Researcher: The binder covers a surface where two helices, rich in acidic side chains, meet strands and loops with greasy and basic patches. The target is a putative acetyltransferase from Austwickia chelonae, possibly one domain of it, and the binder is a minibinder of 66 residues.

Target sequence: MKAQRKFDALDLRDGEKRLRALDEDDVEAVHRACQDPEMHRWLTRLPDPYTLEHAHDYVHEFSRELEKSGAGIALAIEHEGQFAGTIALAETDWENSQTKIGYWVVPWRRGHGLAAWASSVLGTWALLDQGIERVVLRAATGNLASQRAAEKAGYIAEGIERSSVATPGGRGDMKVYSLIRSDLEN
Starting binder: MSLSEREKEELLERIVERHEFLVKNGIFPDDDGSPDSFSLITSLFRRGRLSRDNYVQLAVMFLFNF

Predicted complex (target, then binder):
Amino acid sequence: MKAQRKFDALDLRDGEKRLRALDEDDVEAVHRACQDPEMHRWLTRLPDPYTLEHAHDYVHEFSRELEKSGAGIALAIEHEGQFAGTIALAETDWENSQTKIGYWVVPWRRGHGLAAWASSVLGTWALLDQGIERVVLRAATGNLASQRAAEKAGYIAEGIERSSVATPGGRGDMKVYSLIRSDLEN
Amino acid sequence: MSLSEREKEELLERIVERHEFLVKNGIFPDDDGSPDSFSLITSLFRRGRLSRDNYVQLAVMFLFNF
């Protein structure tokens, strides 16, 4: 029936944590965060060197067009009133009511449980409010922090997608997690 | 229609190869400021040479681990 849909706008607060639309004020923080070598380790296609124009295009071009296409929604993670990272739904299959979730947290805000919190609340919103039946989270098999965040957020491991991504060091494996509505009833 | 990961990789490769061919042959000016694949697909989208659907599917490859 709905071969093309869009996600609603979201502004969600939980104490000192917030999910909101990206805006111009985020460009500097995105640029600064994407200088970090650890970011480039796990986001292996991130432009290098990462320029201010790349950050601007992400905040203004990509996030806007993602929402317009209906394929997703990209949000700022805010912690204590400061930009702390981004989280998005993308590659949404409205016919089968499923989407994928991905995030990153700025280096100076890691260790506060933001990845787990954001993945939980956005996944729950997708399932309860947006007509999604299944949210998929993939984490590199070597990225234990991301795997722990998925598990803490209540996502359930489904297995390993072998040789599923190209990286500079060769093909990588991804551990696949999912969240469905019945997971939220406990 | 959603592209598989392999289809996205193949589409991106074709876009980059065509761009490199055009630049090598002097057909597409170097001064457009597209020094990498993310900048290139963004430029192509702005100029109406890449659809929104293809742009957003390709751009996620550069920004998240999906």

How does the starting binder sit on that surface?

Modeller: First, a caution: the structures and the binding outcomes alike are computer estimates made from predicted interfaces, and nothing here has been measured. In the model, binder helices 2 and 3 cover the target's helices. Binder Phe38 sits against target Pro47, His54 and Asp57, Arg46 forms salt bridges with target Asp57 and Glu61, and Arg52 forms one with target Glu65. Binder helix 1 places Glu9 in a salt bridge with target Arg171, while the tail lays Phe64 and Phe66 along the target's strands. This is the first template.

Researcher: Take a variant with phenylalanine 38 to isoleucine in helix 2, glutamine 57 to asparagine and leucine 63 to alanine in helix 3, and asparagine 65 to alanine in the tail. How does it fare?

Modeller: It is predicted to bind far more weakly, so the template stays. Leu63 lies against target Tyr58 and Phe62, Asn65 hydrogen-bonds to the backbone of target Trp42, and Gln57 only grazes target Glu91. The model finds no reliable placement for the variant, so its new contacts are unknown. I infer that alanine 63 offers too little greasy bulk beside Tyr58 and Phe62, but the four changes cannot be separated.

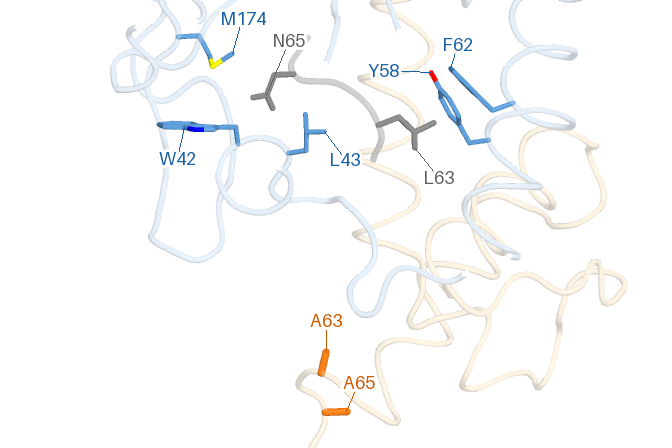
Leucine 63 to alanine and asparagine 65 to alanine, laid onto the earlier pose, with old side chains gray, new ones orange, and target Trp42, Leu43, Tyr58, Phe62 and Met174 blue. The close-ups each come from a single predicted structure, whose polar contacts are dashed; only those that persist from model to model count as bonds in the text.

Researcher: Next, glutamate 9 to aspartate in helix 1, with arginine 52 to histidine, tyrosine 55 to aspartate and phenylalanine 62 to methionine in helix 3?

Modeller: Again the variant is predicted to bind far more weakly, and the template is unchanged. Tyr55 rests on target Glu61 and Glu65, and Phe62 on target Arg45. Arg52 also lies along target Lys68 and Ser69. The variant's own pose is unreliable. A likely contributor is charge: aspartate 55 would bring a negative group towards two glutamates.

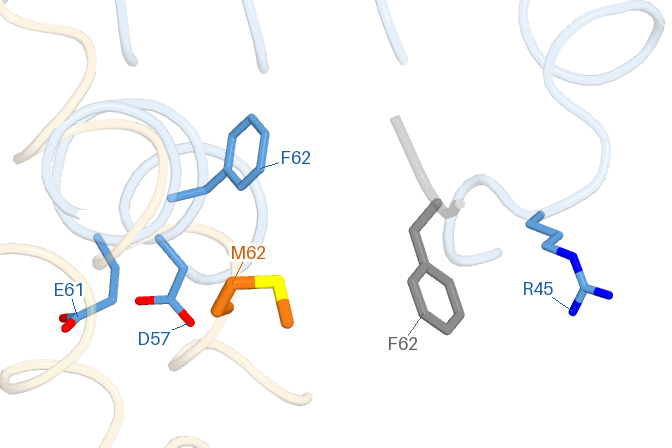
Phenylalanine 62 to methionine, laid onto the earlier pose, near target Arg45, Asp57, Glu61 and Phe62.

Researcher: What about aspartate 36 to valine in the loop before helix 2, arginine 46 to tryptophan, phenylalanine 62 to serine and leucine 63 to lysine?

Modeller: Much weaker binding is predicted, and the template holds. Asp36 hydrogen-bonds to target His54, and Arg46 has its two acidic partners. No trustworthy pose shows what replaces these contacts. I suspect the loss of positive charge at 46, since tryptophan cannot form salt bridges with Asp57 and Glu61.

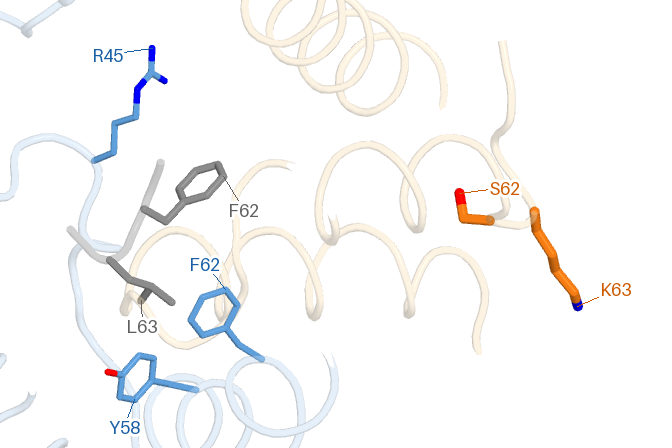
Leucine 63 to lysine and phenylalanine 62 to serine, laid onto the earlier pose, near target Arg45, Tyr58 and Phe62.

Researcher: And glutamate 5 to arginine, glutamate 9 to aspartate and leucine 63 to glycine together?

Modeller: This variant too is predicted to bind far more weakly, leaving the template as it is. Glu5 sits near target Glu91, a like-charge neighbour, so arginine there might look attractive. Yet the prediction is poor and gives no dependable pose. Glycine 63 probably hurts, having no side chain to set against Tyr58 and Phe62.

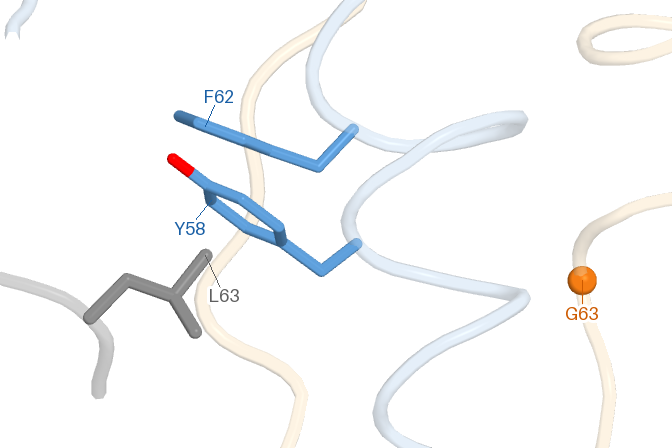
Leucine 63 to glycine, laid onto the earlier pose, near target Tyr58 and Phe62.

Researcher: Consider valine 16 to isoleucine in helix 1, glycine 33 to histidine in a loop, alanine 59 to glycine in helix 3 and phenylalanine 66 to glutamine at the C-terminus.

Modeller: The variant is predicted to bind more tightly and becomes the template, with all four changes carried forward. Residues 16 and 33 have no steady target contact before or after. Glycine 59 has only a faint touch on target Phe62, where alanine had a firmer one. Phe66 covered target Ala90, Lys100, Ile101 and Gly102, whereas Gln66 rests on target Trp42. Elsewhere, binder Glu5 gains target Val165, and binder Phe38 trades His54 for Phe62. These shifts do not clearly explain the gain.

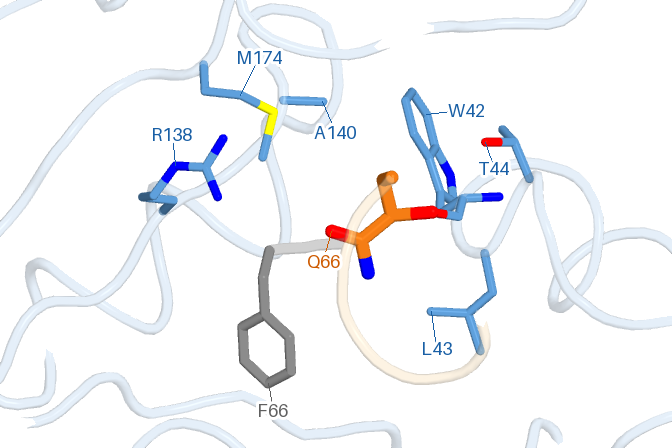
Phenylalanine 66 to glutamine, with the old binder laid onto the new pose, near target Trp42, Leu43, Thr44, Arg138, Ala140 and Met174.

Researcher: On that template, what do leucine 3 to serine, aspartate 36 to leucine, phenylalanine 38 to alanine and asparagine 65 to phenylalanine do?

Modeller: They are predicted to make binding far weaker, so none is kept. Phe38 now touches target Pro47, Asp57 and Phe62, Asp36 holds His54, and Leu3 and Asn65 make only marginal contacts. The variant has no reliable pose. Alanine 38 plausibly leaves a gap where the aromatic ring was.

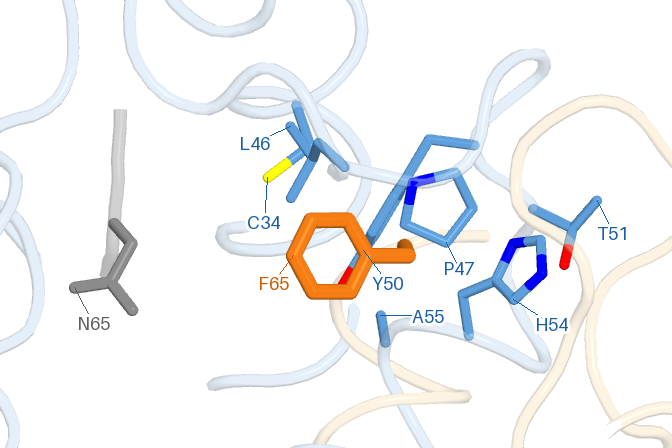
Asparagine 65 to phenylalanine, laid onto the earlier pose, near target Cys34, Leu46, Pro47, Tyr50, Thr51, His54 and Ala55.

Researcher: Suppose the ring at 38 is kept: phenylalanine 38 to tyrosine, with leucine 3 to isoleucine, leucine 12 to phenylalanine and phenylalanine 45 to methionine?

Modeller: Binding is still predicted to be far weaker, and the template remains. Phe45 lies against target Glu65, and Leu12 only brushes target Arg45. The new contacts cannot be read with confidence. Tyrosine's added hydroxyl may suit the greasy neighbours Pro47 and Phe62 poorly, but the other changes could matter as much.

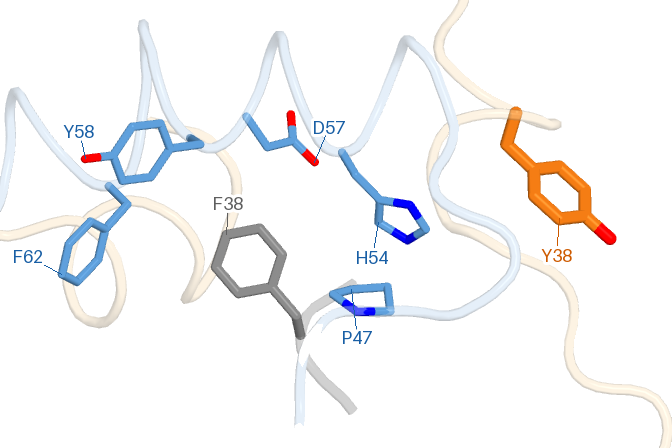
Phenylalanine 38 to tyrosine, laid onto the earlier pose, near target Pro47, His54, Asp57, Tyr58 and Phe62.

Researcher: Then glutamate 9 to aspartate, phenylalanine 38 to histidine and arginine 46 to lysine?

Modeller: Far weaker, by the prediction, with the template unchanged. In the template, Glu9 pairs with target Arg171 and its side chain hydrogen-bonds to the backbone of Ala166. Lysine keeps the positive charge at 46, and aspartate the negative charge at 9, yet no dependable pose emerges. Histidine's greater polarity at 38 is one plausible cost.

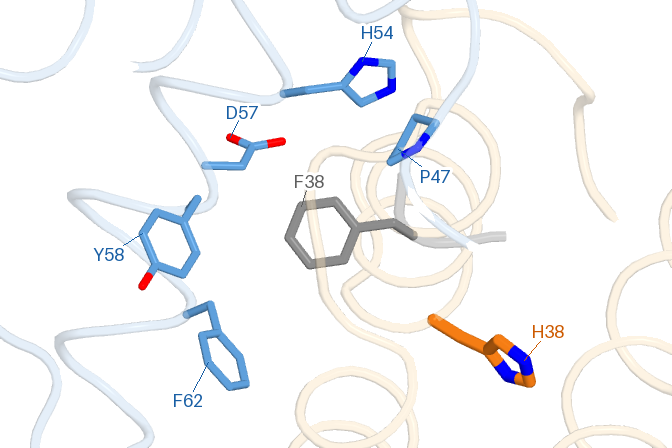
Phenylalanine 38 to histidine, laid onto the earlier pose, near target Pro47, His54, Asp57, Tyr58 and Phe62.

Researcher: How about aspartate 36 to phenylalanine, phenylalanine 38 to isoleucine, serine 39 to asparagine and methionine 61 to alanine?

Modeller: That variant is predicted to bind far more weakly, and the template stands. Asp36 and Ser39 both hydrogen-bond to target His54, while Met61 lies on target Arg45. Their replacements have no reliable placement. Phenylalanine 36 probably gives up the polar link to His54.

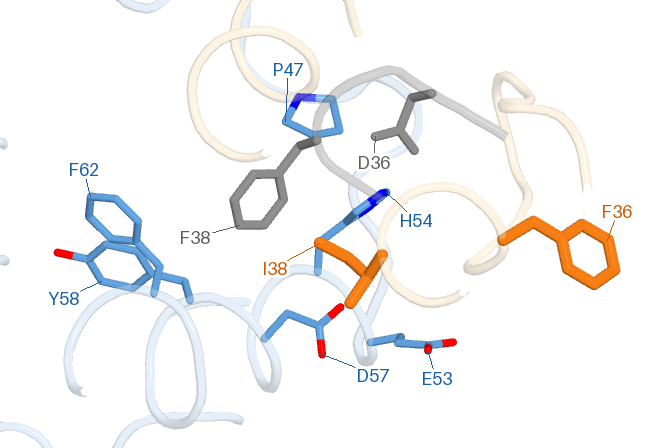
Phenylalanine 38 to isoleucine and aspartate 36 to phenylalanine, laid onto the earlier pose, near target Pro47, Glu53, His54, Asp57, Tyr58 and Phe62.

Researcher: Now glutamate 9 to lysine, phenylalanine 38 to tyrosine, valine 60 to leucine and phenylalanine 62 to tyrosine?

Modeller: Much weaker binding is predicted, so the template is kept, though this time the pose is readable. Tyr38 touches Pro47 and His54, and its side chain hydrogen-bonds to the backbone of target Tyr58. Leu60 reaches target Phe62 and Ala90 as well as Glu91, and Tyr62 stays on Arg45. Lys9, however, loses Arg171 and Ala166 and sits near Arg45. That charge reversal is a likely penalty, and the added contacts do not rescue the variant.

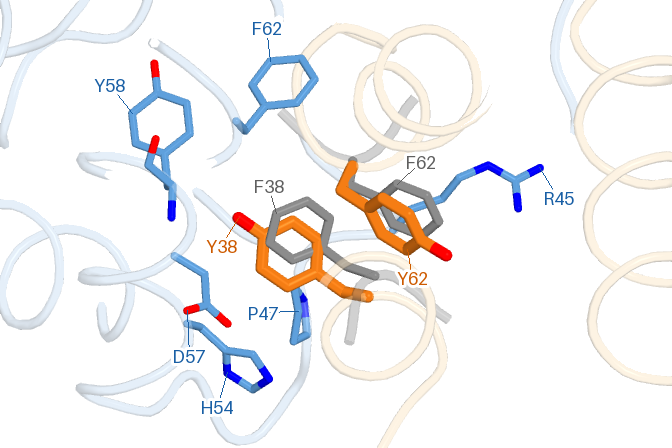
Phenylalanine 38 to tyrosine and phenylalanine 62 to tyrosine, near target Arg45, Pro47, His54, Asp57, Tyr58 and Phe62.

Researcher: What follows from arginine 52 to lysine, phenylalanine 62 to tryptophan and asparagine 65 to aspartate?

Modeller: A far weaker binder is predicted, and the template does not move. Arg52 has its salt bridge with Glu65 and lies along Lys68 and Ser69. Lysine would keep the charge, and tryptophan the aromatic character at 62. With no trustworthy pose, the contacts do not explain the size of the drop.

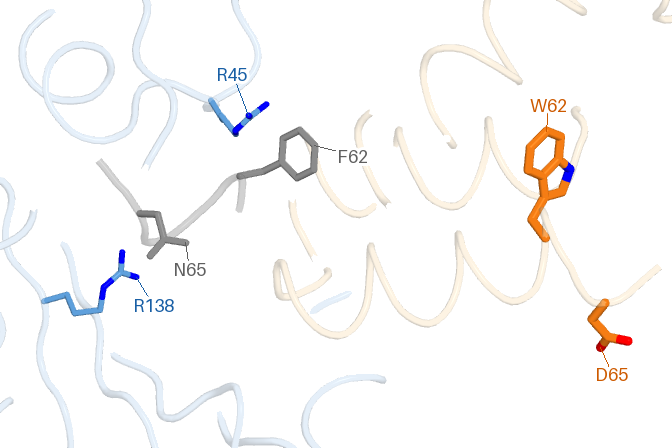
Asparagine 65 to aspartate and phenylalanine 62 to tryptophan, laid onto the earlier pose, near target Arg45 and Arg138.

Researcher: And arginine 52 to tyrosine, phenylalanine 64 to leucine and asparagine 65 to proline?

Modeller: It is predicted to bind far more weakly, and the template persists. Tyr52 still covers Glu65, Lys68 and Ser69, and its side chain hydrogen-bonds to the backbone of Ser69, but the salt bridge is gone. Phe64 lay on target Ala88 and Gly102; Leu64 makes only slight contact. Pro65 settles on Leu43. Losing the charge pair at 52 is a reasonable suspect.

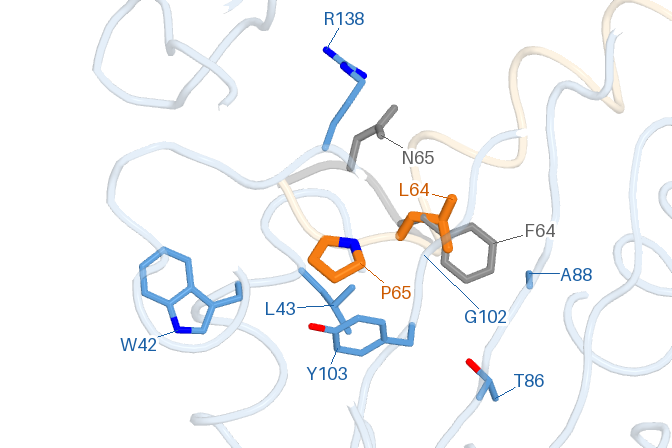
Phenylalanine 64 to leucine and asparagine 65 to proline, near target Trp42, Leu43, Thr86, Ala88, Gly102, Tyr103 and Arg138.

Researcher: Try glutamate 9 to isoleucine, arginine 52 to glutamate, tyrosine 55 to tryptophan and leucine 63 to valine.

Modeller: Binding is predicted to be far weaker, and the template is retained. Isoleucine 9 cannot pair with Arg171, and the remaining new contacts lack a dependable pose. Glutamate 52 probably repels Glu65, its former partner. Nothing here judges valine 63 or tryptophan 55 alone.

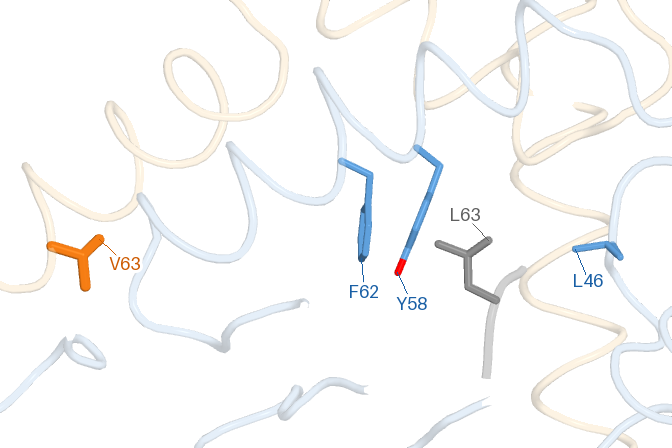
Leucine 63 to valine, laid onto the earlier pose, near target Leu46, Tyr58 and Phe62.

Researcher: Glutamate 5 to lysine, leucine 63 to phenylalanine and phenylalanine 64 to tyrosine?

Modeller: The prediction is for far weaker binding, with no update to the template. Glu5 is near Glu91 but also forms a salt bridge with target Arg138 and touches Val165. No reliable pose exists for the variant. Lysine 5 would probably repel Arg138 instead of pairing with it.

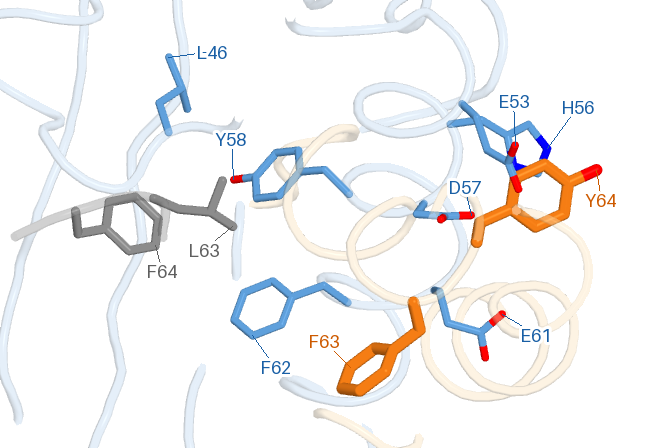
Phenylalanine 64 to tyrosine and leucine 63 to phenylalanine, laid onto the earlier pose, near target Leu46, Glu53, His56, Asp57, Tyr58, Glu61 and Phe62.

Researcher: Serine 2 to leucine near the N-terminus, phenylalanine 64 to methionine and asparagine 65 to proline?

Modeller: This variant is predicted to bind more tightly, so all three changes join the template. Ser2 barely met Glu91; Leu2 lies against Glu91 and Asp93. Met64 rests on Ala90 and Gly102, and Pro65 on Leu43 and Tyr103. Gln66 gains Met174, while Glu5 loses Val165. The extra nonpolar contact at both ends may help, but no single change can claim the credit.

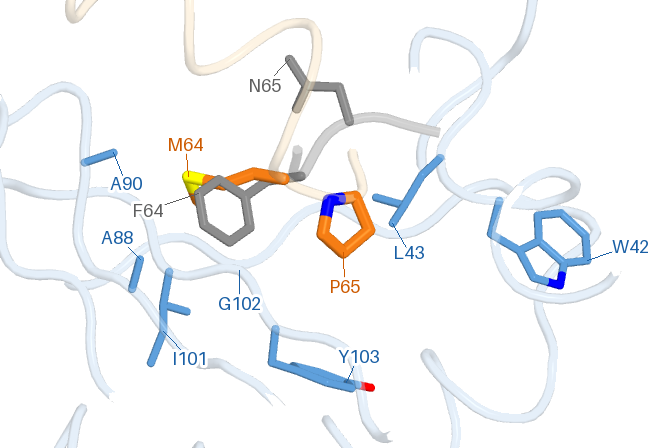
Phenylalanine 64 to methionine and asparagine 65 to proline, near target Trp42, Leu43, Ala88, Ala90, Ile101, Gly102 and Tyr103.

Researcher: From there, glutamate 7 to glutamine in helix 1, serine 34 to arginine in a loop, serine 37 to glycine in helix 2 and leucine 63 to valine?

Modeller: Tighter binding is predicted, and these four changes are carried forward too. Residues 7, 34 and 37 have no steady target contact either way. Val63 keeps both Tyr58 and Phe62. Glu5 regains Val165 and Glu9's side chain regains the backbone of Ala166, though Arg6 now sits near Arg171 and Gln66 loses Met174. The contacts do not settle which change matters.

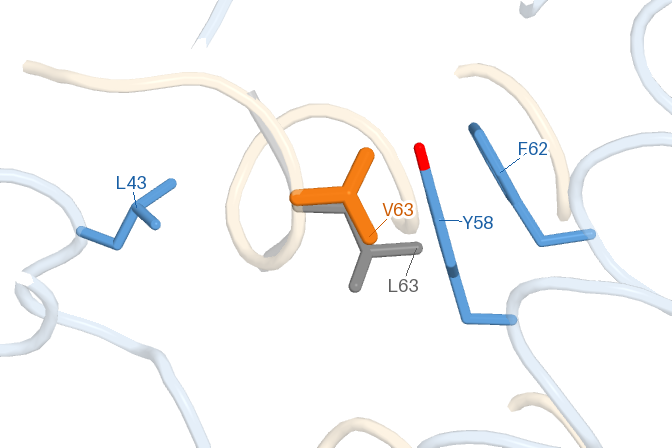
Leucine 63 to valine, near target Leu43, Tyr58 and Phe62.

Researcher: On this template, glutamate 5 to glutamine, lysine 8 to arginine, methionine 61 to tyrosine and phenylalanine 62 to aspartate?

Modeller: Far weaker binding is predicted, and none of the four is adopted. Gln5 loses Arg138 and Val165, keeping a slight touch on Ser164. Arg8 retains Lys8's salt bridge with Glu91 but comes near Lys100. Tyr61 stays on Arg45, while Asp62 leaves it and grazes Leu43. Gln66 also loses its backbone pairing with Trp42. Neutral glutamine's inability to form a salt bridge with Arg138 is a plausible part of the loss.

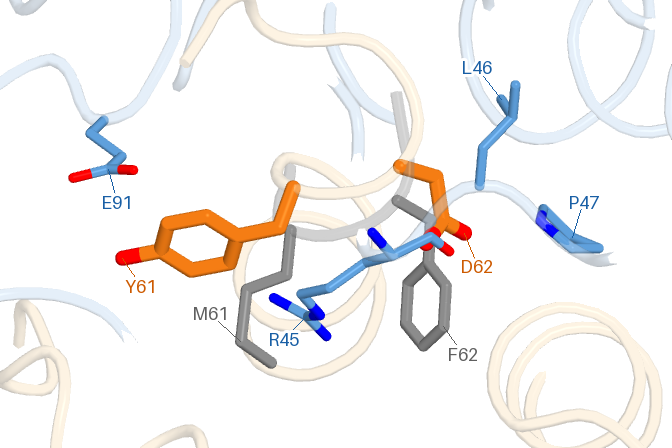
Phenylalanine 62 to aspartate and methionine 61 to tyrosine, near target Arg45, Leu46, Pro47 and Glu91.

Researcher: Leucine 2 to serine, valine 63 to leucine, proline 65 to asparagine and glutamine 66 to phenylalanine?

Modeller: The variant is predicted to bind more weakly, a plain drop rather than a collapse, so the template stays. Ser2 has no steady contact, and Leu63 touches the same residues as Val63. Asn65's side chain hydrogen-bonds to the backbone of Trp42 but gives up Pro65's contacts with Trp42, Leu43 and Tyr103. Phe66 spreads over Ala88, Ala90, Lys100, Ile101 and Gly102, and its backbone hydrogen-bonds to Arg138. Losing Leu2's nonpolar contact may outweigh that gain, though this is uncertain.

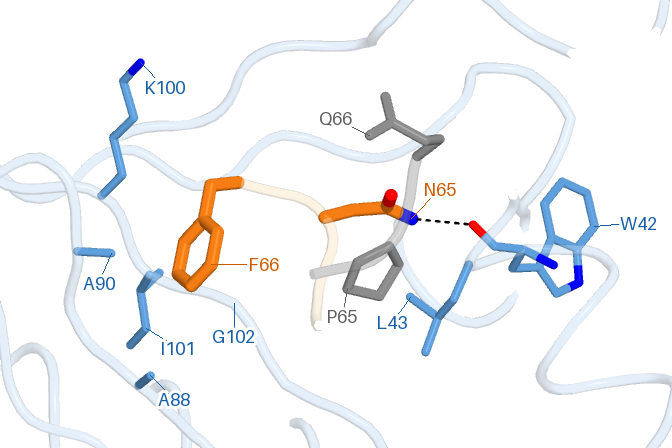
Glutamine 66 to phenylalanine and proline 65 to asparagine, with the old binder laid onto the new pose, near target Trp42, Leu43, Ala88, Ala90, Lys100, Ile101 and Gly102.

Researcher: Which design finishes best, and what does this target want from a binder?

Modeller: The best is the template that gained valine 63, predicted to bind far more tightly than the starting binder.

Final binder: MLLSERQKEELLERIIERHEFLVKNGIFPDDDHRPDGFSLITSLFRRGRLSRDNYVQLGVMFVMPQ

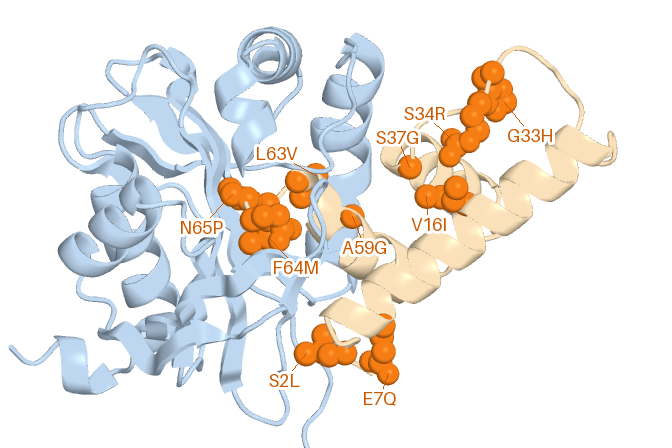
The whole final complex, with the target pale blue, the binder pale orange, and the side chains that differ from the start shown as orange spheres.

Modeller: The predictions favor matching charge along the target's helices: arginine at binder 46 for Asp57 and Glu61, and arginine at 52 for Glu65. On the other side, they favor glutamate at 5 for Arg138 and at 9 for Arg171. Every variant that altered these four positions fared far worse, but always alongside other changes.

Between the charges, keep phenylalanine at 38 against Asp57, Tyr58 and Phe62, and phenylalanine at 62 on Arg45; no replacement tried at either was in a successful variant. Aspartate 36 and serine 39 are worth keeping for His54. Position 63 wants a mid-sized greasy side chain: leucine and valine both fit, while alanine, glycine, lysine and phenylalanine appeared only in failures.

At the ends, the predictions favor leucine 2, methionine 64, proline 65 and glutamine 66 as a set. Their separate worth is unproven, and proline 65 also appeared in one failed variant. Avoid negative charge facing Glu61 and Glu65, or positive charge facing Arg138 and Arg171, and don't assume that more contact means tighter binding: phenylalanine 66 touches more of the target than glutamine, yet it came with the weaker prediction both times the two were exchanged.